The target is the bacterial ribonuclease VapC.

Target sequence: MSKGFLLNTNVLSELMRPQPATQVLGWFALQTSTQLYTSSITHAEILAGIALLPPGKRRNALAEAASQIFEEDFLGRCFDFSGSAIAHYAQVRAQRQLAGKPIDTADAQIAAIALTTNLTLVTRNTKDFEGIDNLEIINPWQPH

Starting minibinder sequence: GFTHLQKMKVYGSYVLYLNLKLGRPLTKEEVRKVIDFFKENWEEVLEFHKREVLPALAAEAARR

Folding the sequences together gives this model.
């Protein structure tokens, strides 16, 4: 069993919506907050998505929500892609390339972080991470 | 005050609680009504959450 959960970008983006999918809300409610982690890759993707929105109340509200997430909710629980994950990154890229199913850079970095930290990856797109040895994955849109 | 994610955790707990009490999953429309009720009655929702919702969910988890 892993020691917690690494939330991918699509999970956090869903939770930032006014009415997240019911299954995702239910899953989130069952978790102990200190066992939930995210990554600098997800942080960057969320901020980039907000930056593409037109100026206005919606963009400001999302920017405020993102600030709360990364400065309060996940303070101390947001992993960088760093030297400790490099070997796992190489393994992930090689496994997917040799299987004929190339993985994009952001996903490979997130998978590498999950492997290095022994966390279960939480994502809607489980197929994007198929075939990666020792990677535990769950999809909160699909109940067990 | 509560962060957005802290509010979502309360909303999710209530959805699970109501699923348990009704014996079925709430519909999308029912979940929307629950969220709207929370926005109008946040203080009362928090008190009920602590007193009724969390203990009921803990008791259900212990049975499974």
């Amino acid at each position: 069993m892993s020691k917690g959960f690494l939330l991918n970008t699509n999970v956090l983006s869903e939770l930032m919506r006014p009415q997240p999918a019911t299954q995702v809300l239910g899953w989130f409610a069952l978790q102990t907050s200190t066992q939930l982690y995210t990554s600098s890759i997800t942080h960057a993707e969320i901020l980039a998505g907000i930056a593409l929105l037109p100026p206005g109340k919606r963009r400001n509200a999302l920017a405020e929500a993102a600030s709360q997430i990364f400065e309060e909710d996940f303070l101390g629980r947001c992993f960088d892609f760093s030297g400790s994950a490099i070997a796992h990154y190489a393994q992930v890229r090689a496994q997917r390339q040799l299987a004929g199913k190339p993985i994009d850079t952001a996903d490979a970095q997130i998978a590498a972080i999950a492997l290095t930290t022994n966390l279960t990856l939480v994502t809607r797109n489980t197929k994007d991470f198929e075939g990666i040895d020792n990677l535990e994955i769950i999809n909160p849109w699909q109940p067990h | 005050g509560f962060t957005h994610l802290q509010k979502m955790k309360v909303y999710g707990s209530y959805v699970l609680y109501l699923n348990l009490k009704l014996g079925r999953p709430l519909t999308k429309e029912e979940v929307r009504k629950v969220i709207d009720f929370f926005k109008e009655n946040w203080e009362e929702v928090l008190e009920f959450h602590k007193r009724e919702v969390l203990p009921a969910l803990a008791a259900e988890a212990a049975r499974r």

All structures and binding outcomes described here were computed, not measured.

The first mutant carried Y14V, in helix 1 of the binder, where the tyrosine had no lasting contact with the target. It scored above the starting design and became the best design so far. The valine made no steady contact either, so the interface contacts did not explain the gain.

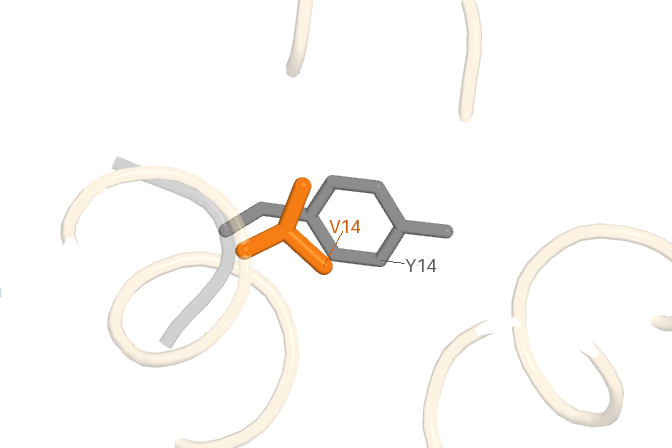
Y14V, with the old side chain in gray and the new one in orange; target residues are blue in close-ups, but none is near enough to appear here. The close-ups each come from a single predicted structure, whose polar contacts are dashed; the text counts only contacts that most of the models share.

R32L, made on top of Y14V, replaced a helix 2 arginine that rested against target Q19. Predicted binding was weaker, and R32 stayed. The leucine still reached Q19, but the backbone hydrogen bond from binder K28 to that residue disappeared. A long, polar side chain may be a better neighbour for this loop glutamine.

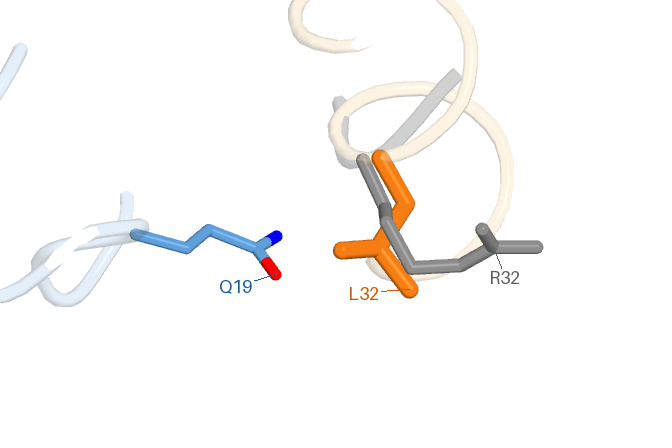
R32L beside target Q19.

F38I changed a helix 2 phenylalanine that had no persistent target contact. Computed binding went up, and the mutation was carried forward with Y14V. The isoleucine did not engage the target itself, but binder L5 gained contact with target F28, and binder M8 with target P18. The smaller side chain may have let helix 1 settle differently against the target.

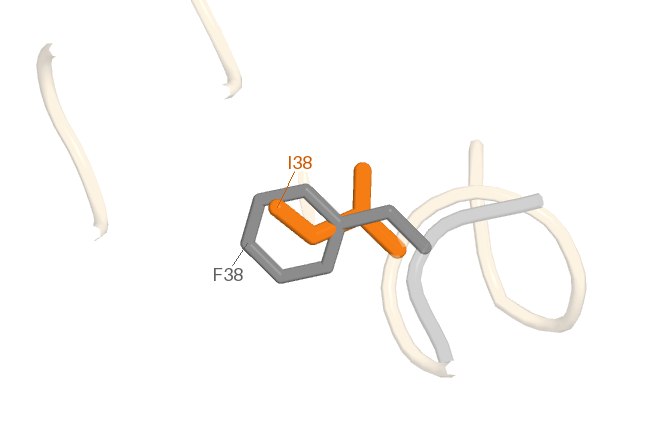
F38I, with no target residue close enough to draw.

S13F put an aromatic ring in place of a helix 1 serine that only grazed target A29. The mutant scored below the best design so far and was dropped. The phenylalanine did sit more fully against A29, so the contacts alone did not account for the loss. Possibly an alanine offered too little surface to bury so large a ring.

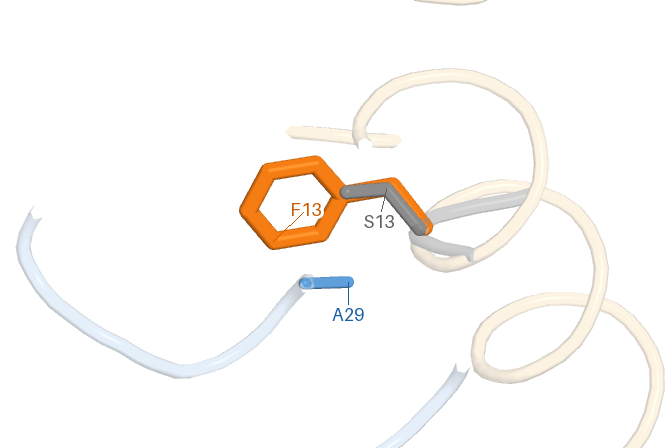
S13F next to target A29.

V31G removed a helix 2 side chain that lightly brushed target Q19 and T22. Predicted affinity was higher, so V31G joined Y14V and F38I in the best design so far. The glycine stayed in marginal contact with the same residues, and the changes came elsewhere. Binder H4 picked up target A65 and I69, and the backbone of binder L5 formed a hydrogen bond to target D73. In exchange, binder T3 lost target Q68, binder M8 lost target P18, and H4 gave up its hydrogen bond to the target M16 backbone. Glycine usually destabilizes a helix, but here it may have allowed a better seating against the target helix carrying I69 and D73.

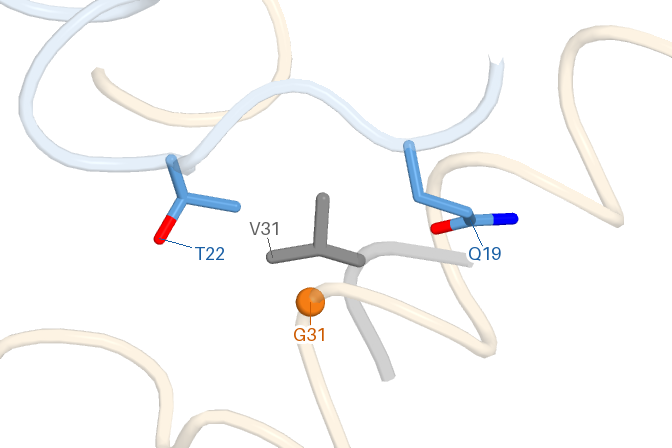
V31G with target Q19 and T22.

L5Y altered a helix 1 leucine that nestled among target L15, F28, I69, D73 and F74. Computed binding went down, and the leucine was retained. The tyrosine kept F28, D73, F74 and the backbone hydrogen bond, but traded L15 and I69 for target S33 and L36. Binder T3 lost target E72, while binder K9 gained hydrogen bonds to the backbone of target F28 and A29. The longer, more polar side chain probably fitted this largely hydrophobic pocket less well.

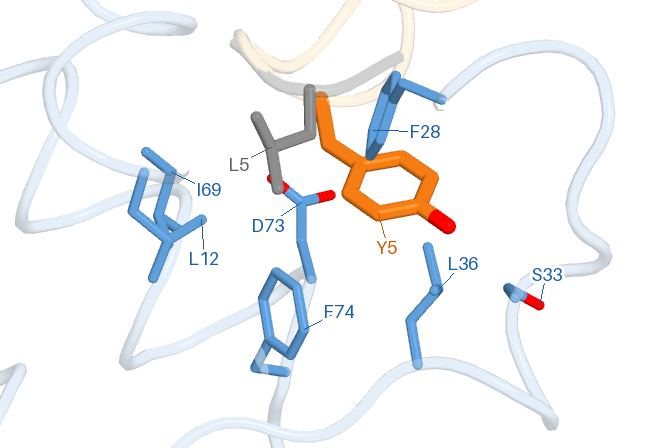
L5Y among target L12, F28, S33, L36, I69, D73 and F74.

K39A shortened a helix 2 lysine that donated a hydrogen bond to the backbone of target P18. Predicted binding was about the same, and the mutation was not adopted. The alanine had no regular contact with the target, which suggested that the bond was worth little, as is common where water can take a partner's place.

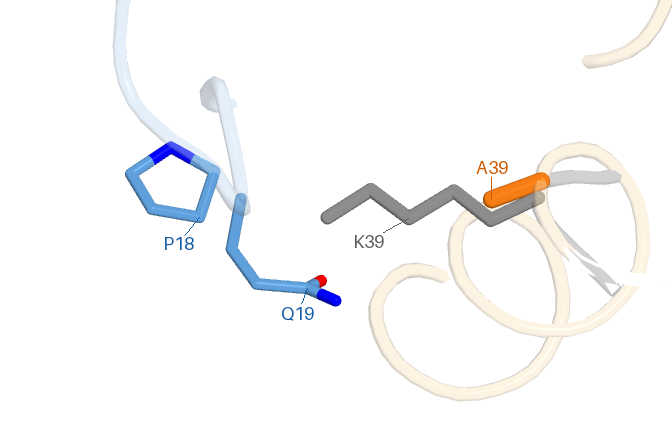
K39A near target P18 and Q19.

In helix 1, M8F replaced a methionine lying against target L15, L25 and F28. Predicted affinity was lower, so M8 remained. The phenylalanine touched L15 and L25 and reached target P20, but no longer met F28. A rigid ring probably could not follow this surface as the flexible methionine did, even though both are hydrophobic.

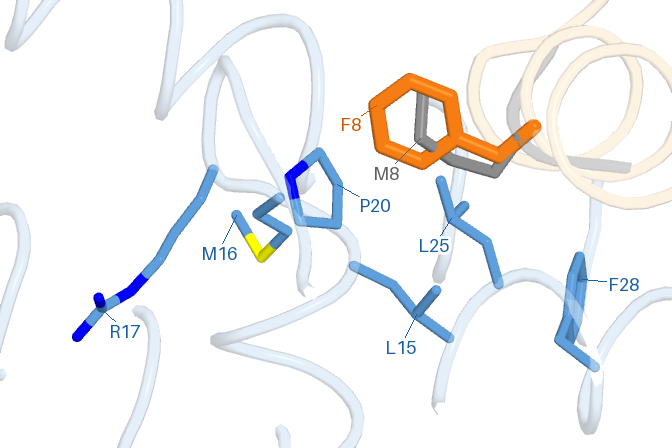
M8F with target L15, M16, R17, P20, L25 and F28.

K39H returned to the binder lysine that bonded to the target P18 backbone. This mutant scored level with the best design so far, which kept its lysine. Like alanine, histidine made no lasting target contact, a further sign that the bond was dispensable.

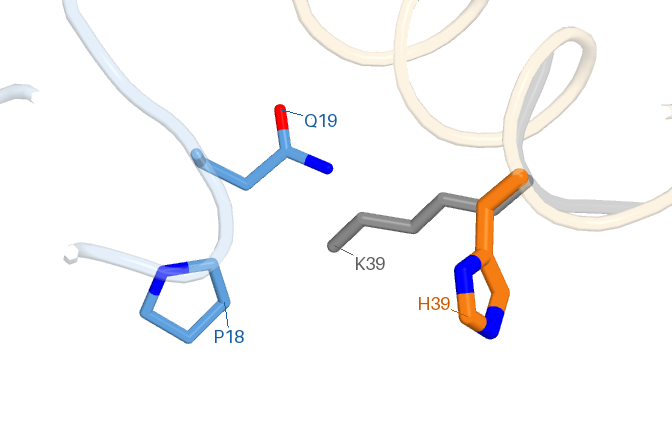
K39H beside target P18 and Q19.

M8T put a short, branched, polar residue where the binder methionine covered target L15, L25 and F28. Predicted binding was weaker, and the mutation was discarded. The threonine hydrogen bonded to the L15 backbone and still touched L15 and F28, but fell short of L25. Nearby, binder H4 lost target I69, and binder L5 lost both target L15 and its backbone bond to target D73. The new hydrogen bond apparently did not repay the lost hydrophobic contact.

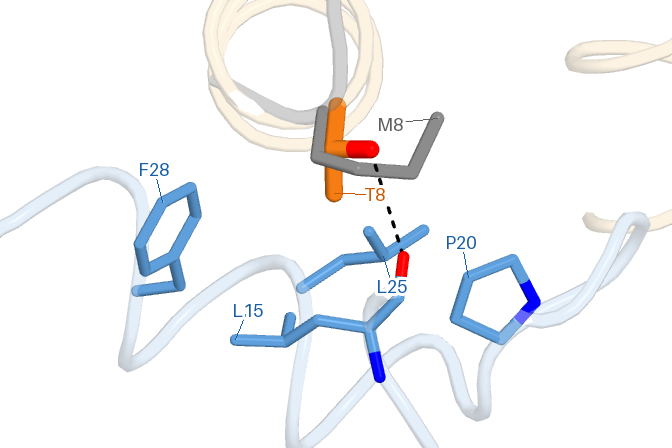
M8T among target L15, P20, L25 and F28.

D36E lengthened a helix 2 aspartate that hydrogen bonded to target Q19. Computed binding was essentially unchanged, and D36 was kept. The glutamate only skimmed Q19 and did not form the bond, so this polar link to the target loop also seemed to contribute little.

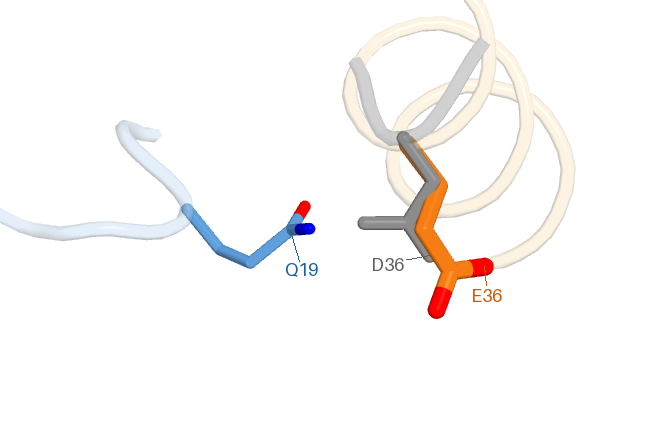
D36E next to target Q19.

L16F enlarged a helix 1 leucine that lay across target G26, A29 and L30. It scored below the best design so far and was set aside. The phenylalanine held on to L30 alone. Glycine and alanine leave a shallow hollow on a helix surface, and the branched leucine probably filled it better than a flat ring could.

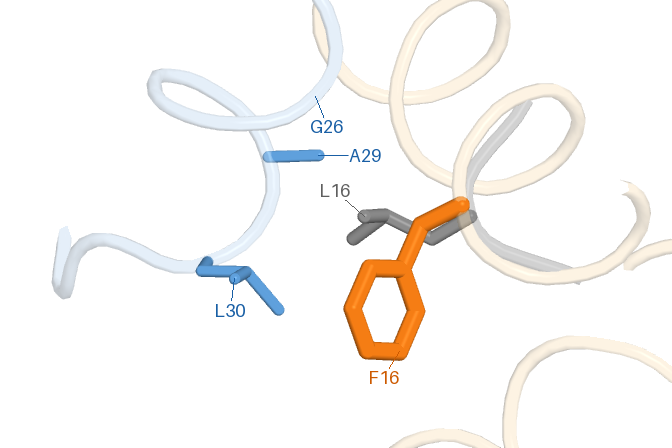
L16F with target G26, A29 and L30.

H4F changed the histidine at the start of binder helix 1. That residue touched target M16, A65 and I69, and hydrogen bonded through its side chain to the target L15 backbone and through its own backbone to target Q68. Predicted affinity hardly moved, and H4 stayed. The phenylalanine lost the bond to L15 but kept the other interactions and added close contact with L15 and Q68. The extra packing may have offset the missing bond.

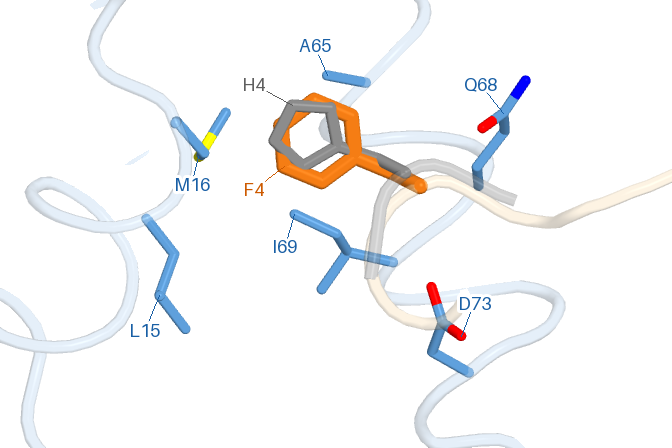
H4F among target L15, M16, A65, Q68, I69 and D73.

G12F added a side chain at a helix 1 glycine that made only glancing contact with target L25, G26 and A29. Computed binding went down sharply, and the glycine was kept. The mutant could not be placed reliably on the target, so there were no new contacts to interpret. Most likely the binder and target helices approached too closely here to leave room for a ring.

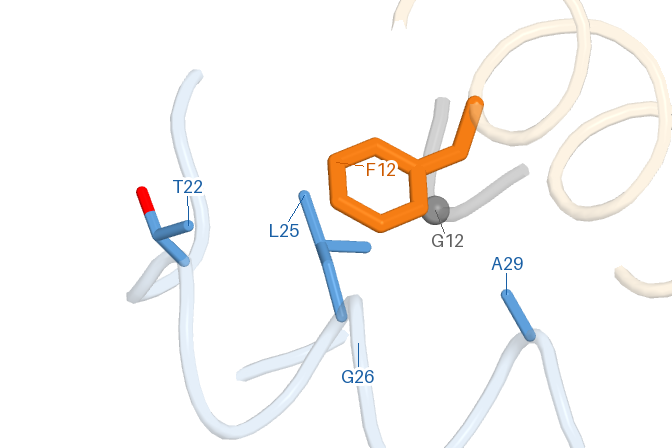
The G12F site, with target T22, L25, G26 and A29.

L5R introduced a positive charge in place of the binder leucine surrounded by target L15, F28, I69, D73 and F74. Predicted binding was far weaker, and the mutation was rejected. The arginine touched target F28, S33 and D73 and kept the backbone bond to D73, but lost L15, I69 and F74. Binder T3 no longer lay against target E72 and D73, and binder H4 lost target A65, although binder K9 gained a bond to the target A29 backbone. As with tyrosine, a longer polar side chain seemed unable to fill the hydrophobic pocket, and the cost of burying a charge could explain the larger loss.

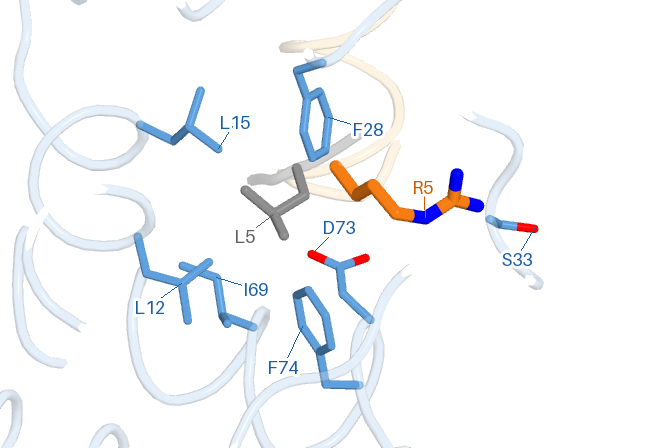
L5R with target L12, L15, F28, S33, I69, D73 and F74.

H4Y replaced the binder histidine that contacted target M16, A65 and I69 and hydrogen bonded to L15 and Q68. The mutant scored about the same as the best design so far and was not carried forward. The tyrosine preserved those interactions, leaned against L15 and Q68, and added a hydrogen bond to the M16 backbone. With histidine, phenylalanine and tyrosine performing alike, the shared ring probably mattered more than the side-chain hydrogen bonds.

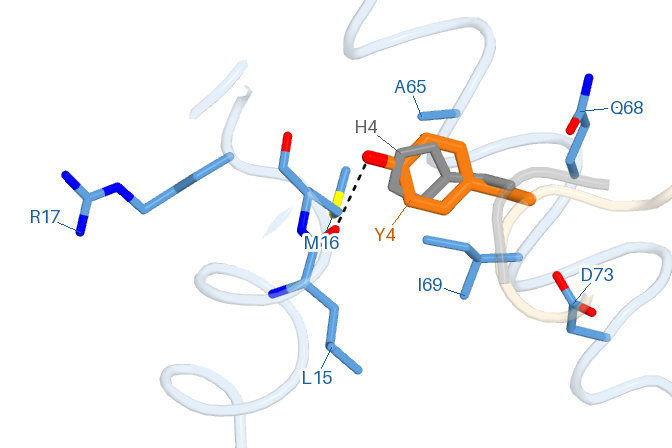
H4Y among target L15, M16, R17, A65, Q68, I69 and D73.

K9Y exchanged a helix 1 lysine that rested on target A29 and hydrogen bonded to the target Q31 backbone. Computed binding held steady, and K9 remained. The tyrosine kept the A29 contact without the bond, which suggested that the bond was not needed.

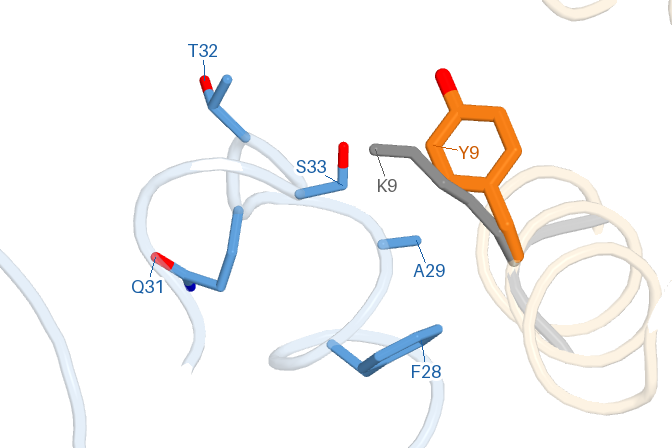
K9Y near target F28, A29, Q31, T32 and S33.

M8Q swapped the binder methionine on target L15, L25 and F28 for a polar side chain of similar length. Predicted affinity was lower, and the methionine stayed. The glutamine bonded to the backbone of target L15 and R17 and touched P20 and L25, but left F28. Elsewhere, binder T3 regained target Q68, while binder H4 and K9 formed hydrogen bonds to the target M16 backbone and S33, respectively. Against that, H4 lost target I69, binder Y11 lost target L25, and binder L5 lost its backbone bond to target D73. As with threonine, added hydrogen bonds appeared to be a poor substitute for a close hydrophobic fit.

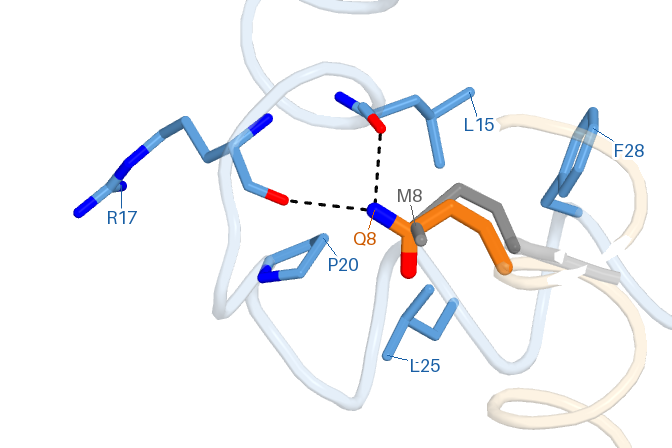
M8Q with target L15, R17, P20, L25 and F28.

The best design overall combined Y14V, F38I and V31G. It scored far above the starting design, and its interface was predicted with confidence.

Final sequence: GFTHLQKMKVYGSVVLYLNLKLGRPLTKEEGRKVIDFIKENWEEVLEFHKREVLPALAAEAARR

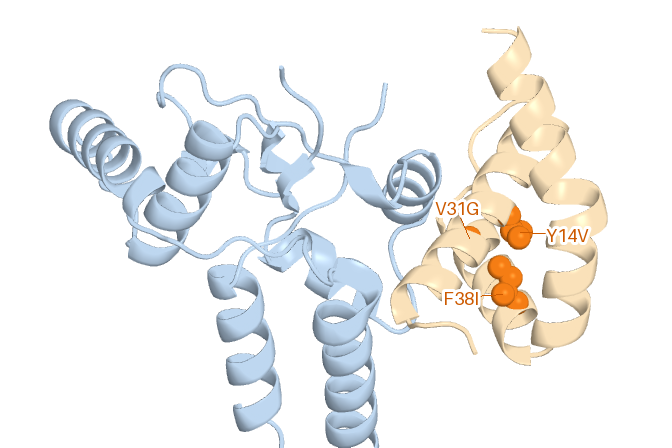
The final complex, with the target in pale blue, the binder in pale orange and the side chains that differ from the start as orange spheres.

Against VapC, the predictions favored a binder whose helix 1 matched the target's hydrophobic surface closely. That meant leucine at binder position 5 for the pocket lined by target L15, F28, I69 and F74, and a flexible, nonpolar methionine at position 8 across target L15, L25 and F28. It also meant glycine at position 12, where space appeared tight, and leucine at position 16 over target G26, A29 and L30. Position 4 accepted each aromatic side chain tried, and position 9 took lysine or tyrosine. Binder T3 hydrogen bonded to target D73 but was not varied.

On helix 2, the predictions preferred arginine to leucine at position 32, beside target Q19, while the hydrogen bonds from binder D36 and K39 seemed optional. The gains came from smaller residues at binder positions 14, 31 and 38, which had little or no direct target contact. The changes to avoid were bulky rings at positions 5, 8, 13, 16 and especially 12, polar residues at position 8, and arginine at position 5, even when they brought extra hydrogen bonds.